Editing a minibinder against Panagrolaimus L-dopachrome isomerase

The binder covered a patch of Panagrolaimus L-dopachrome isomerase formed by helices and their neighbouring loops, where nonpolar side chains lay among charged ones. All structures and binding outcomes described here were computed, and none was measured in an experiment.

Target sequence: MPVLIVTTNLDKIAVPMNEAILDLSKVTAKVSGKPEAYISVVLNTNTFMSFGGTLEPSALVEFSTVEKFSVDKNVINELSEAVCKNIGVSKDRFFIKFNIMNPNQIAYDGKTIADFIKDLQQQK

Starting binder, 80 residues: MVAYVVREGDVEAVAEVYFSPGAKYINVILYVKTPDGEKERYVFRIKDGKPNMADEKAKKRYEKIIEKVVRRVLRELRRR

Computed backbone of the complex, before any changes:
């Protein structure tokens, strides 16, 4: 159930929105090891923000996934390169914020992920 | 929006260039078709006649294509 949210002060006209979202979805699947069918990506443009005390192009990247996930250099590099490629913000102009969720903090199709796990364990 | 087709060797690219009054940057979406048929997409900006591309690998790989795009943009700016 990975979620990637990218927010930027760049104008939507500067970003090929649909293509960018779909590429970010594939990268999120790659780094999370989850099927793309369970991935959600949001791209927010035209946002008033600063980074390092300036209004120059910047972004904020938020990556959320369910527990038993470790952040390593490959995850950081893949996400950073995808943002540079698709959004056009230099890698020193954004943070990547990682949020490792408890299975009770996310729901899909009427159930928490914790409840899905319980249901699978009881189906012997 | 103005589109330019540029070629370098066996590589063909289309640059979608966004001229906006009062903008600090000219925004470019670059679509590249490699000789093996792969399609790639990048974004960059032009300020003061100079390109800024955050993807450093693509910047180096497509340097000559980017230069051709910049030249076309500068020519268009002189018309305005």
């Amino acid at each position: 159930m990975p979620v990637l949210i990218v927010t930027t002060n760049l104008d939507k006209i500067a970003v090929p929105m649909n293509e960018a979202i779909l590429d970010l979805s594939k990268v999120t699947a790659k780094v999370s090891g989850k099927p793309e069918a369970y991935i959600s990506v949001v791209l927010n443009t035209n946002t008033f923000m600063s980074f390092g005390g300036t209004l120059e192009p910047s972004a904020l990247v938020e990556f959320s996934t369910v527990e038993k996930f470790s952040v390593d250099k490959n995850v950081i590099n893949e996400l950073s390169e995808a943002v540079c490629k698709n959004i056009g913000v230099s890698k020193d102009r954004f943070f990547i914020k990682f949020n490792i969720m408890n299975p009770n903090q996310i729901a899909y199709d009427g159930k928490t992920i914790a409840d899905f796990i319980k249901d699978l364990q009881q189906q012997k | 929006m103005v589109a330019y087709v540029v070629r370098e060797g066996d590589v063909e690219a289309v640059a979608e260039v966004y001229f906006s009054p009062g903008a600090k940057y000219i925004n470019v979406i670059l679509y590249v078709k490699t000789p093996d048929g792969e399609k790639e997409r990048y974004v960059f900006r032009i300020k003061d006649g100079k390109p800024n591309m955050a993807d450093e690998k693509a910047k180096k790989r497509y340097e000559k294509i980017i230069e051709k795009v910049v030249r076309r943009v500068l020519r268009e700016l002189r018309r305005r």

Each design was made from, and compared with, the incumbent, the best binder up to that point. All edits were to the binder.

Design 1. Y25F/I29V/R45I changed loop residue Tyr25, which hydrogen-bonded to target Glu56 and lay against Pro57; Ile29 in strand 3, which touched target Pro16; and Arg45 in strand 4, which rested on target Leu10 and Pro57 and hydrogen-bonded to the Gly88 backbone. The design was predicted to bind much more weakly, and no reliable pose emerged. Neither Phe nor Ile could supply the former side-chain hydrogen bonds, a plausible cause.

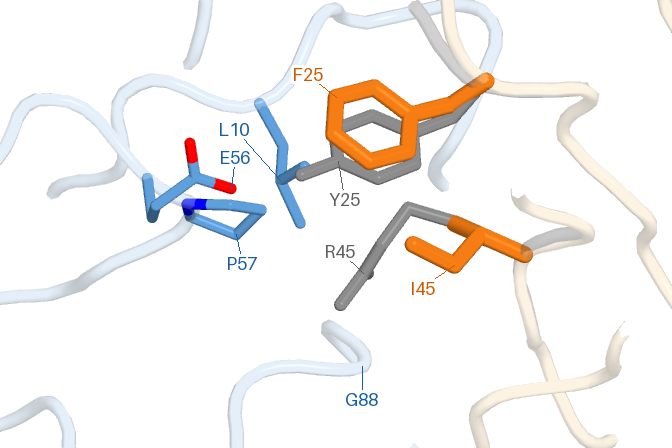
R45I and Y25F overlaid on the earlier pose near target Leu10, Glu56, Pro57 and Gly88, with old side chains gray, new ones orange and target residues blue. Dashes in these pictures mark polar contacts in a single prediction; a bond that most other predictions lack is treated as absent in the text.

Design 2. R41K/V43E altered strand 4. Arg41 lay against target Pro16 and Glu19, hydrogen-bonding to the Glu19 backbone and Asn86, while Val43 touched target Pro16 and Ile87. By the model, binding became far less likely. The placement was uncertain, but a carboxylate would probably suit that nonpolar spot poorly, and lysine offers fewer hydrogen-bond donors than arginine.

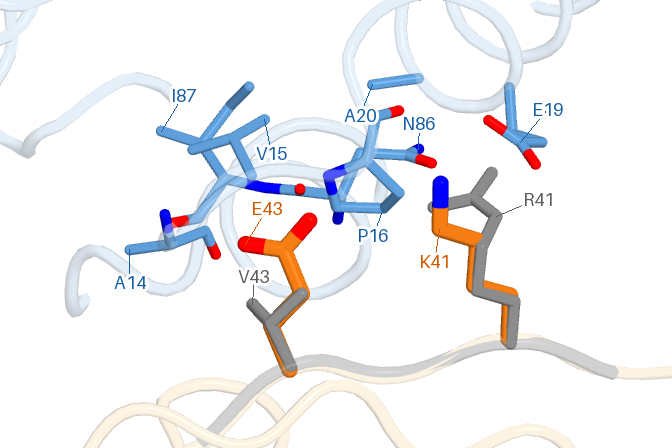
R41K and V43E overlaid on the earlier pose near target Pro16, Glu19, Asn86 and Ile87.

Design 3. R45F/D55R replaced Arg45, the partner of target Gly88, and loop residue Asp55, which touched target Lys85. The pair was expected to reduce affinity sharply. With no dependable pose, I could only infer that the backbone hydrogen bond was missed or that a positive charge near Lys85 was unfavorable.

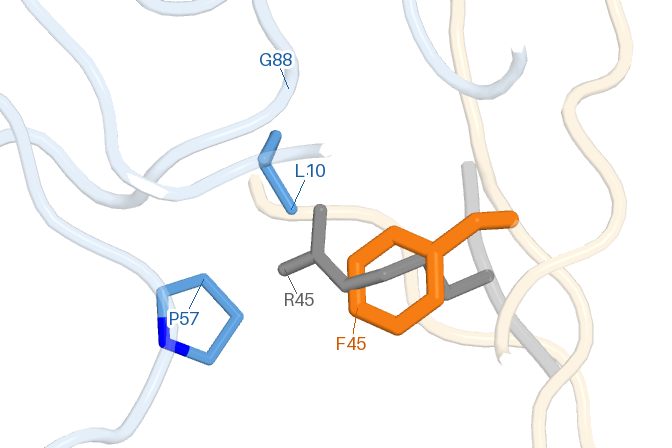
R45F with target Leu10, Pro57 and Gly88.

Design 4. Y25M/R41M/K57R changed the hydrogen-bonding Tyr25 and Arg41, along with Lys57 in helix 1, which formed a salt bridge with target Glu81. Predicted binding was much weaker, and the model could not settle on a placement. Methionine keeps nonpolar bulk but lacks the donors that had reached target Glu56, Glu19 and Asn86, which may explain the loss.

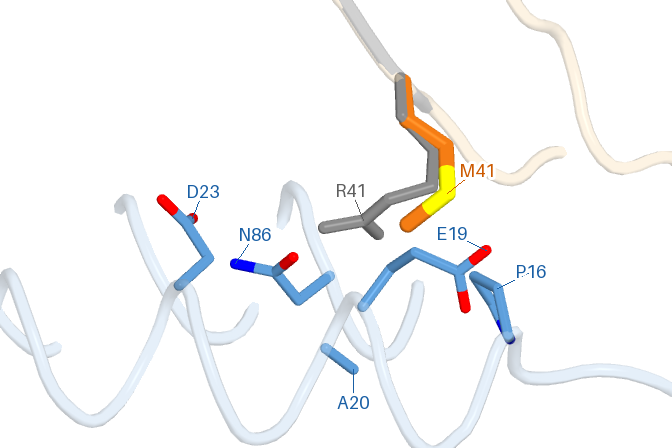
R41M overlaid on the earlier pose near target Pro16, Glu19 and Asn86.

Design 5. I29V/Y42A/R45L shortened Ile29 at target Pro16, removed the ring of strand 4 residue Tyr42 from target Lys85, and replaced Arg45 beside target Leu10. This design was far less likely to bind, by the model, and gave no trustworthy pose. Reduced packing and the missing Arg45 donor were both possible reasons.

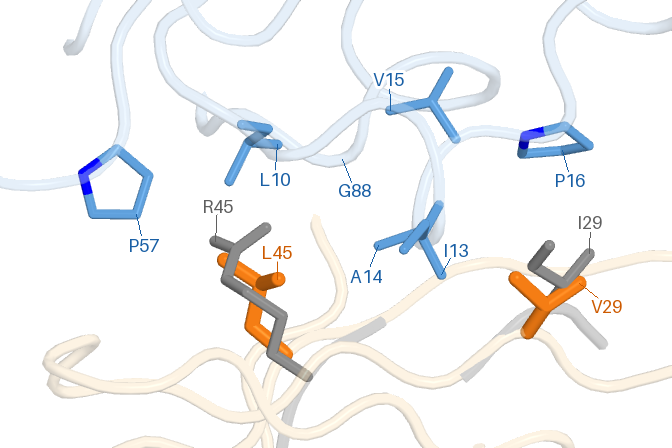
R45L and I29V with target Leu10, Pro16, Pro57 and Gly88.

Design 6. A54F/K57R enlarged loop residue Ala54, which nestled against target Cys84, Gly88 and Val89, and exchanged the lysine paired with target Glu81. The design was predicted to bind more weakly. Its pose was unresolved; since arginine preserved the charge, crowding by the phenyl ring seemed the likelier cause.

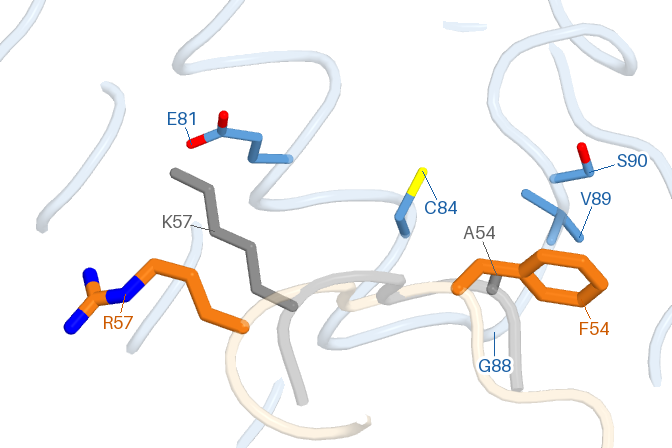
A54F and K57R with target Glu81, Cys84, Gly88 and Val89.

Design 7. V43T swapped a methyl group for a hydroxyl where the binder met target Pro16 and Ile87. This edit alone was expected to reduce affinity greatly, and it left no convincing pose. Threonine is nearly the shape of valine, so the result suggested a cost for burying a polar group there.

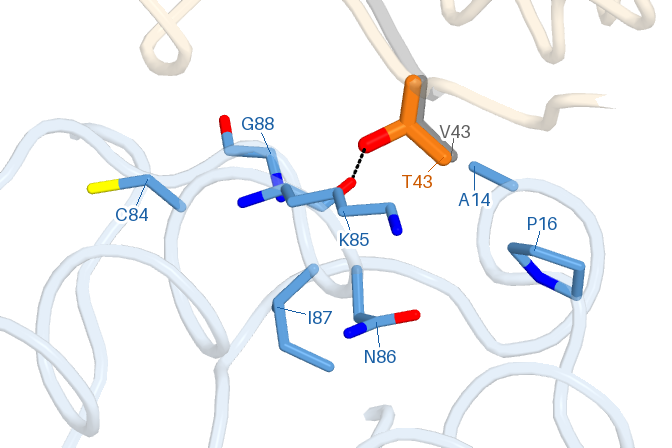
V43T with target Pro16, Ile87 and their neighbours.

Design 8. N27R/K57P replaced Asn27 in strand 3, which touched target Ala14, and Lys57, the partner of target Glu81. The model rated binding far less likely and found no firm placement. Proline could not form the salt bridge and may have disturbed helix 1, while arginine may have been too long for the space near Ala14.

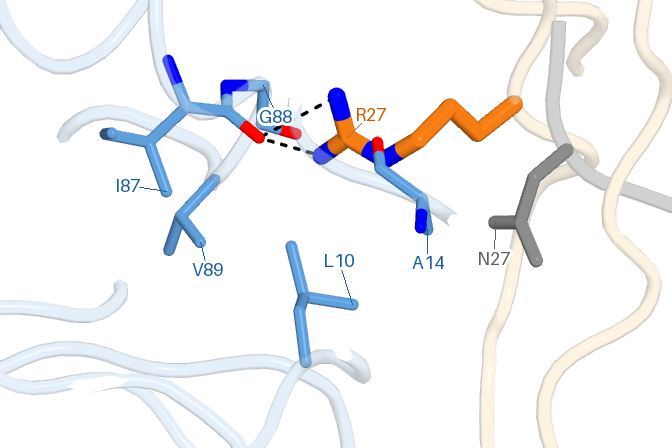
N27R with target Leu10, Ala14, Ile87 and Gly88.

Design 9. E8D/Y31R changed Glu8 in strand 1, which had no lasting target contact, and Tyr31 in strand 3, which only grazed target Pro16 and Glu19. The design was predicted to bind much more tightly and became the incumbent, carrying both edits forward. Arg31 formed a salt bridge with target Glu19, and binder Arg41 gained one with the same residue. Asp8 stayed off the interface, so charge pairing was the likely explanation, although neither edit was tested alone.

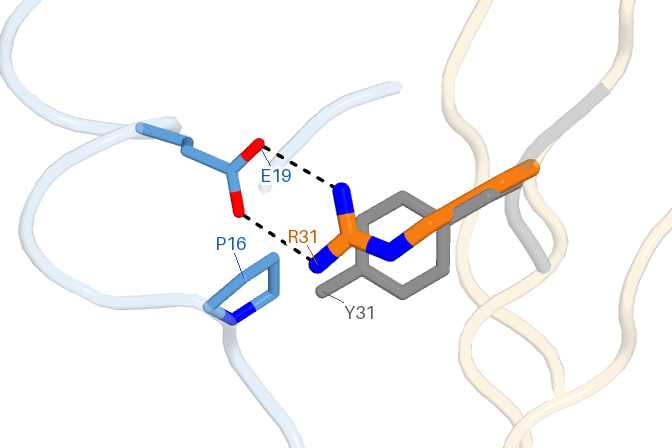
Y31R with target Pro16 and Glu19.

Design 10. R41L/Y42F/V43A changed a stretch of strand 4 that contacted target Pro16, Glu19, Lys85, Asn86 and Ile87. Expected affinity fell steeply, with no reliable pose. Leucine could not reproduce the salt bridge or hydrogen bonds of Arg41, and alanine probably left a gap where Val43 had been.

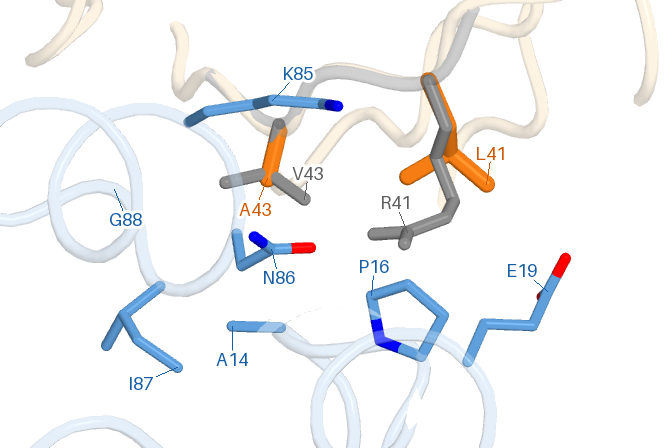
R41L and V43A overlaid on the earlier pose near target Pro16, Glu19, Asn86 and Ile87.

Design 11. D55F put an aromatic ring in place of Asp55, which in the incumbent only brushed target Cys84 and Lys85. The design was predicted to bind much more weakly and could not be placed with confidence. Such marginal contacts did not explain so large a loss.

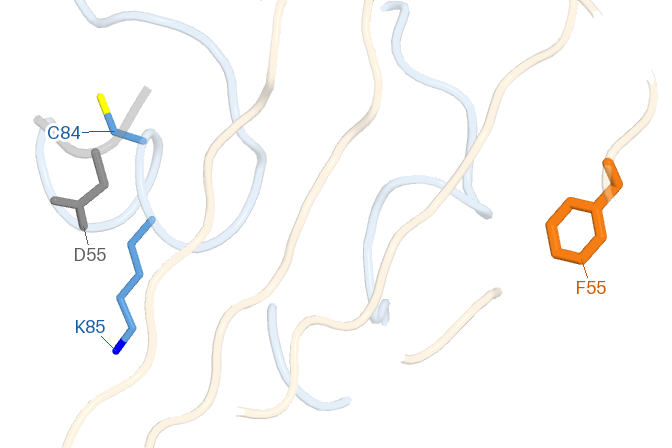
D55F overlaid on the earlier pose near target Cys84 and Lys85.

Design 12. Y18S/N27P/D55F changed Tyr18 in strand 2, which touched target Ile13, together with Asn27 at target Ala14 and Asp55 near target Lys85. The combination was expected to enhance affinity, and it became the incumbent. Ser18 and Pro27 kept their predecessors' contacts, while Phe55 lay against target Glu81, Cys84 and Lys85. Because D55F alone had fared badly, its effect evidently depended on one or both companions. Perhaps they let the binder settle so that the ring fitted along the target helix.

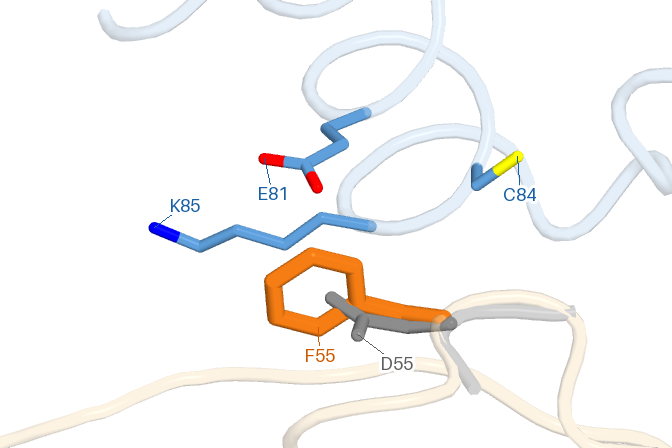
D55F with target Glu81, Cys84 and Lys85.

Design 13. R31Y/R45Y/F55D restored the starting residues in place of Arg31, paired with target Glu19, and Phe55, beside target Cys84. It also replaced Arg45 at target Leu10, Pro57 and Gly88. Binding was far less likely, by the model. Both Arg31's and Arg41's salt bridges to Glu19 disappeared, Tyr45 retained only Pro57, and Asp55 made only glancing contact. Any of these losses could have contributed.

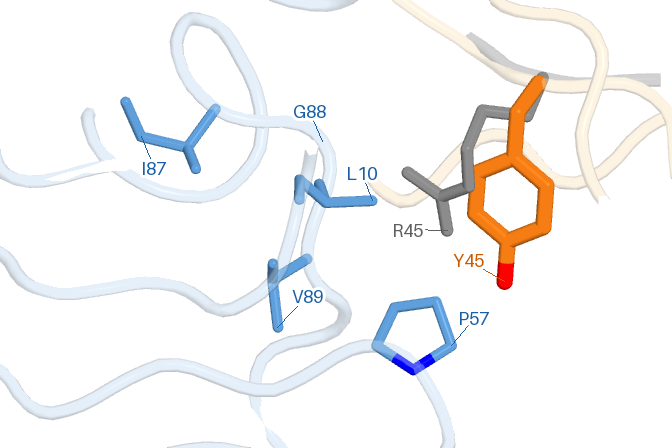
R45Y with target Leu10, Pro57 and Gly88.

Design 14. V43M lengthened the side chain between target Pro16 and Ile87. The model predicted much weaker binding. Met43 still touched Ile87 but had lost Pro16. Taken with the threonine result, this suggested that the site required both a nonpolar surface and the compact shape of valine.

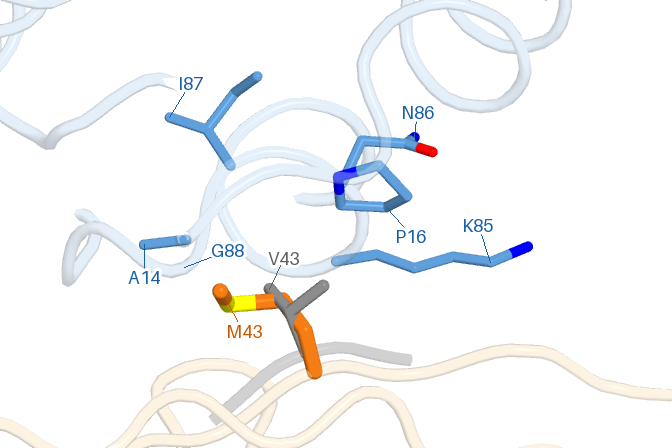
V43M with target Pro16, Ile87 and their neighbours.

Design 15. K24R changed loop residue Lys24, which had no persistent target contact. Predicted affinity was essentially unchanged, and the incumbent stayed. Arg24 did form a salt bridge with target Glu56, but a pair at the edge of an interface may gain little over interacting with water.

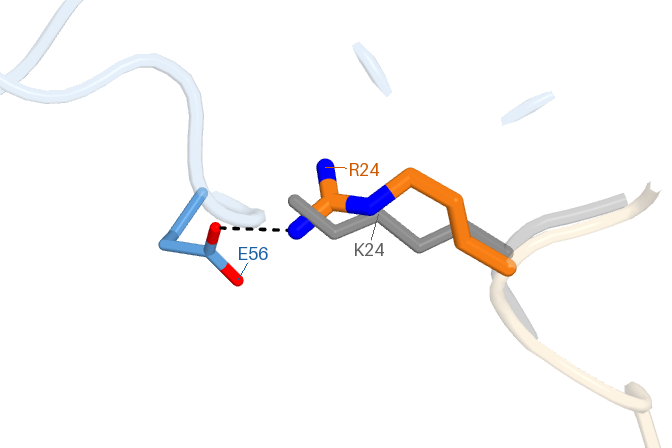
K24R with target Glu56.

Design 16. S18R/Y25N/Y42L replaced Ser18 at target Ile13, Tyr25 at target Glu56 and Pro57, and Tyr42 at target Lys85. These edits were expected to reduce affinity substantially. Arg18 still touched Ile13, and binder Lys57 gained packing against target Glu81, but Asn25 lost steady contact and Leu42 scarcely reached Lys85. The shorter side chains probably could not cover what the tyrosines had.

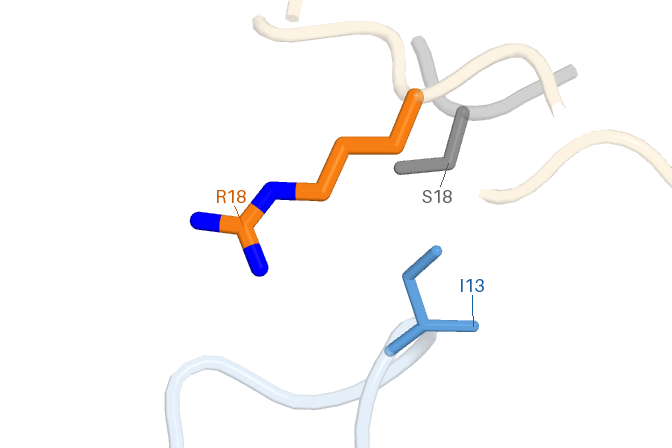
S18R with target Ile13.

Design 17. A3V enlarged Ala3 in strand 1, which had no steady contact with the target. The design was predicted to bind more tightly and became the incumbent. Val3 also stayed off the interface, so contacts offered no explanation. Valine's preference for strands might have steadied the binder's fold.

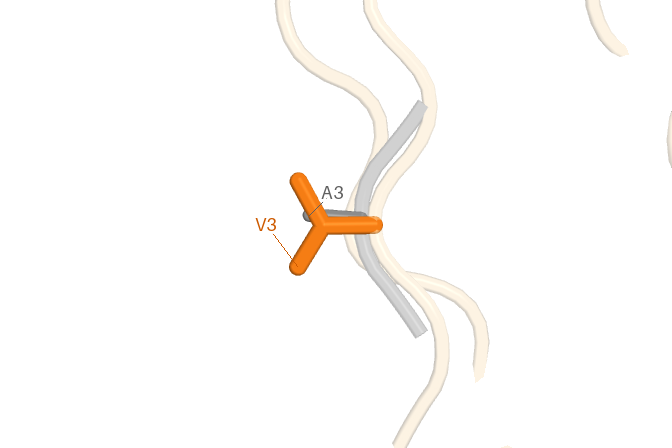
A3V, with no target residue close enough to be drawn.

Design 17 was the best overall, carrying A3V/E8D/Y18S/N27P/Y31R/D55F. It was predicted to bind much more tightly than the starting binder, with a confidently modelled interface. In that model, Pro27 touched target Ile13 as well as Ala14, and the unedited Lys24 paired with target Glu56.

Final binder: MVVYVVRDGDVEAVAEVSFSPGAKYIPVILRVKTPDGEKERYVFRIKDGKPNMAFEKAKKRYEKIIEKVVRRVLRELRRR

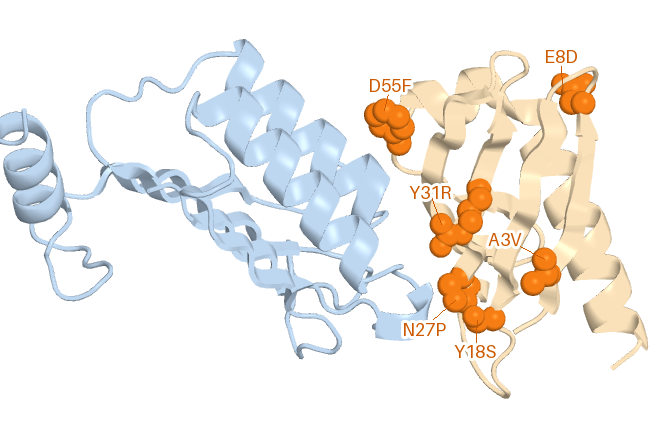
The final complex, with the target pale blue, the binder pale orange and side chains that differ from the start as orange spheres.

The predictions favored a compact nonpolar centre surrounded by specific polar contacts. The clearest preference was for binder Val43 against target Pro16 and Ile87, with Ile29 also on Pro16. Target Glu19 was best served by binder Arg31 and Arg41, the latter also bonding to target Asn86. Binder Arg45 combined packing on target Leu10 and Pro57 with a hydrogen bond to the Gly88 backbone, and Tyr25 similarly served target Pro57 and Glu56. Along the target helix from Glu81 to Lys85, the favored binder residues were an aromatic Tyr42, a small Ala54 and a positive Lys57, with Phe55 favored only in the company of Ser18 and Pro27.

The predictions argued against polar or longer side chains at binder position 43. They also disfavored designs that replaced Arg41, Arg45 or Tyr25, shrank Tyr42, enlarged Ala54 or put proline at 57, although those edits were only tested in combinations.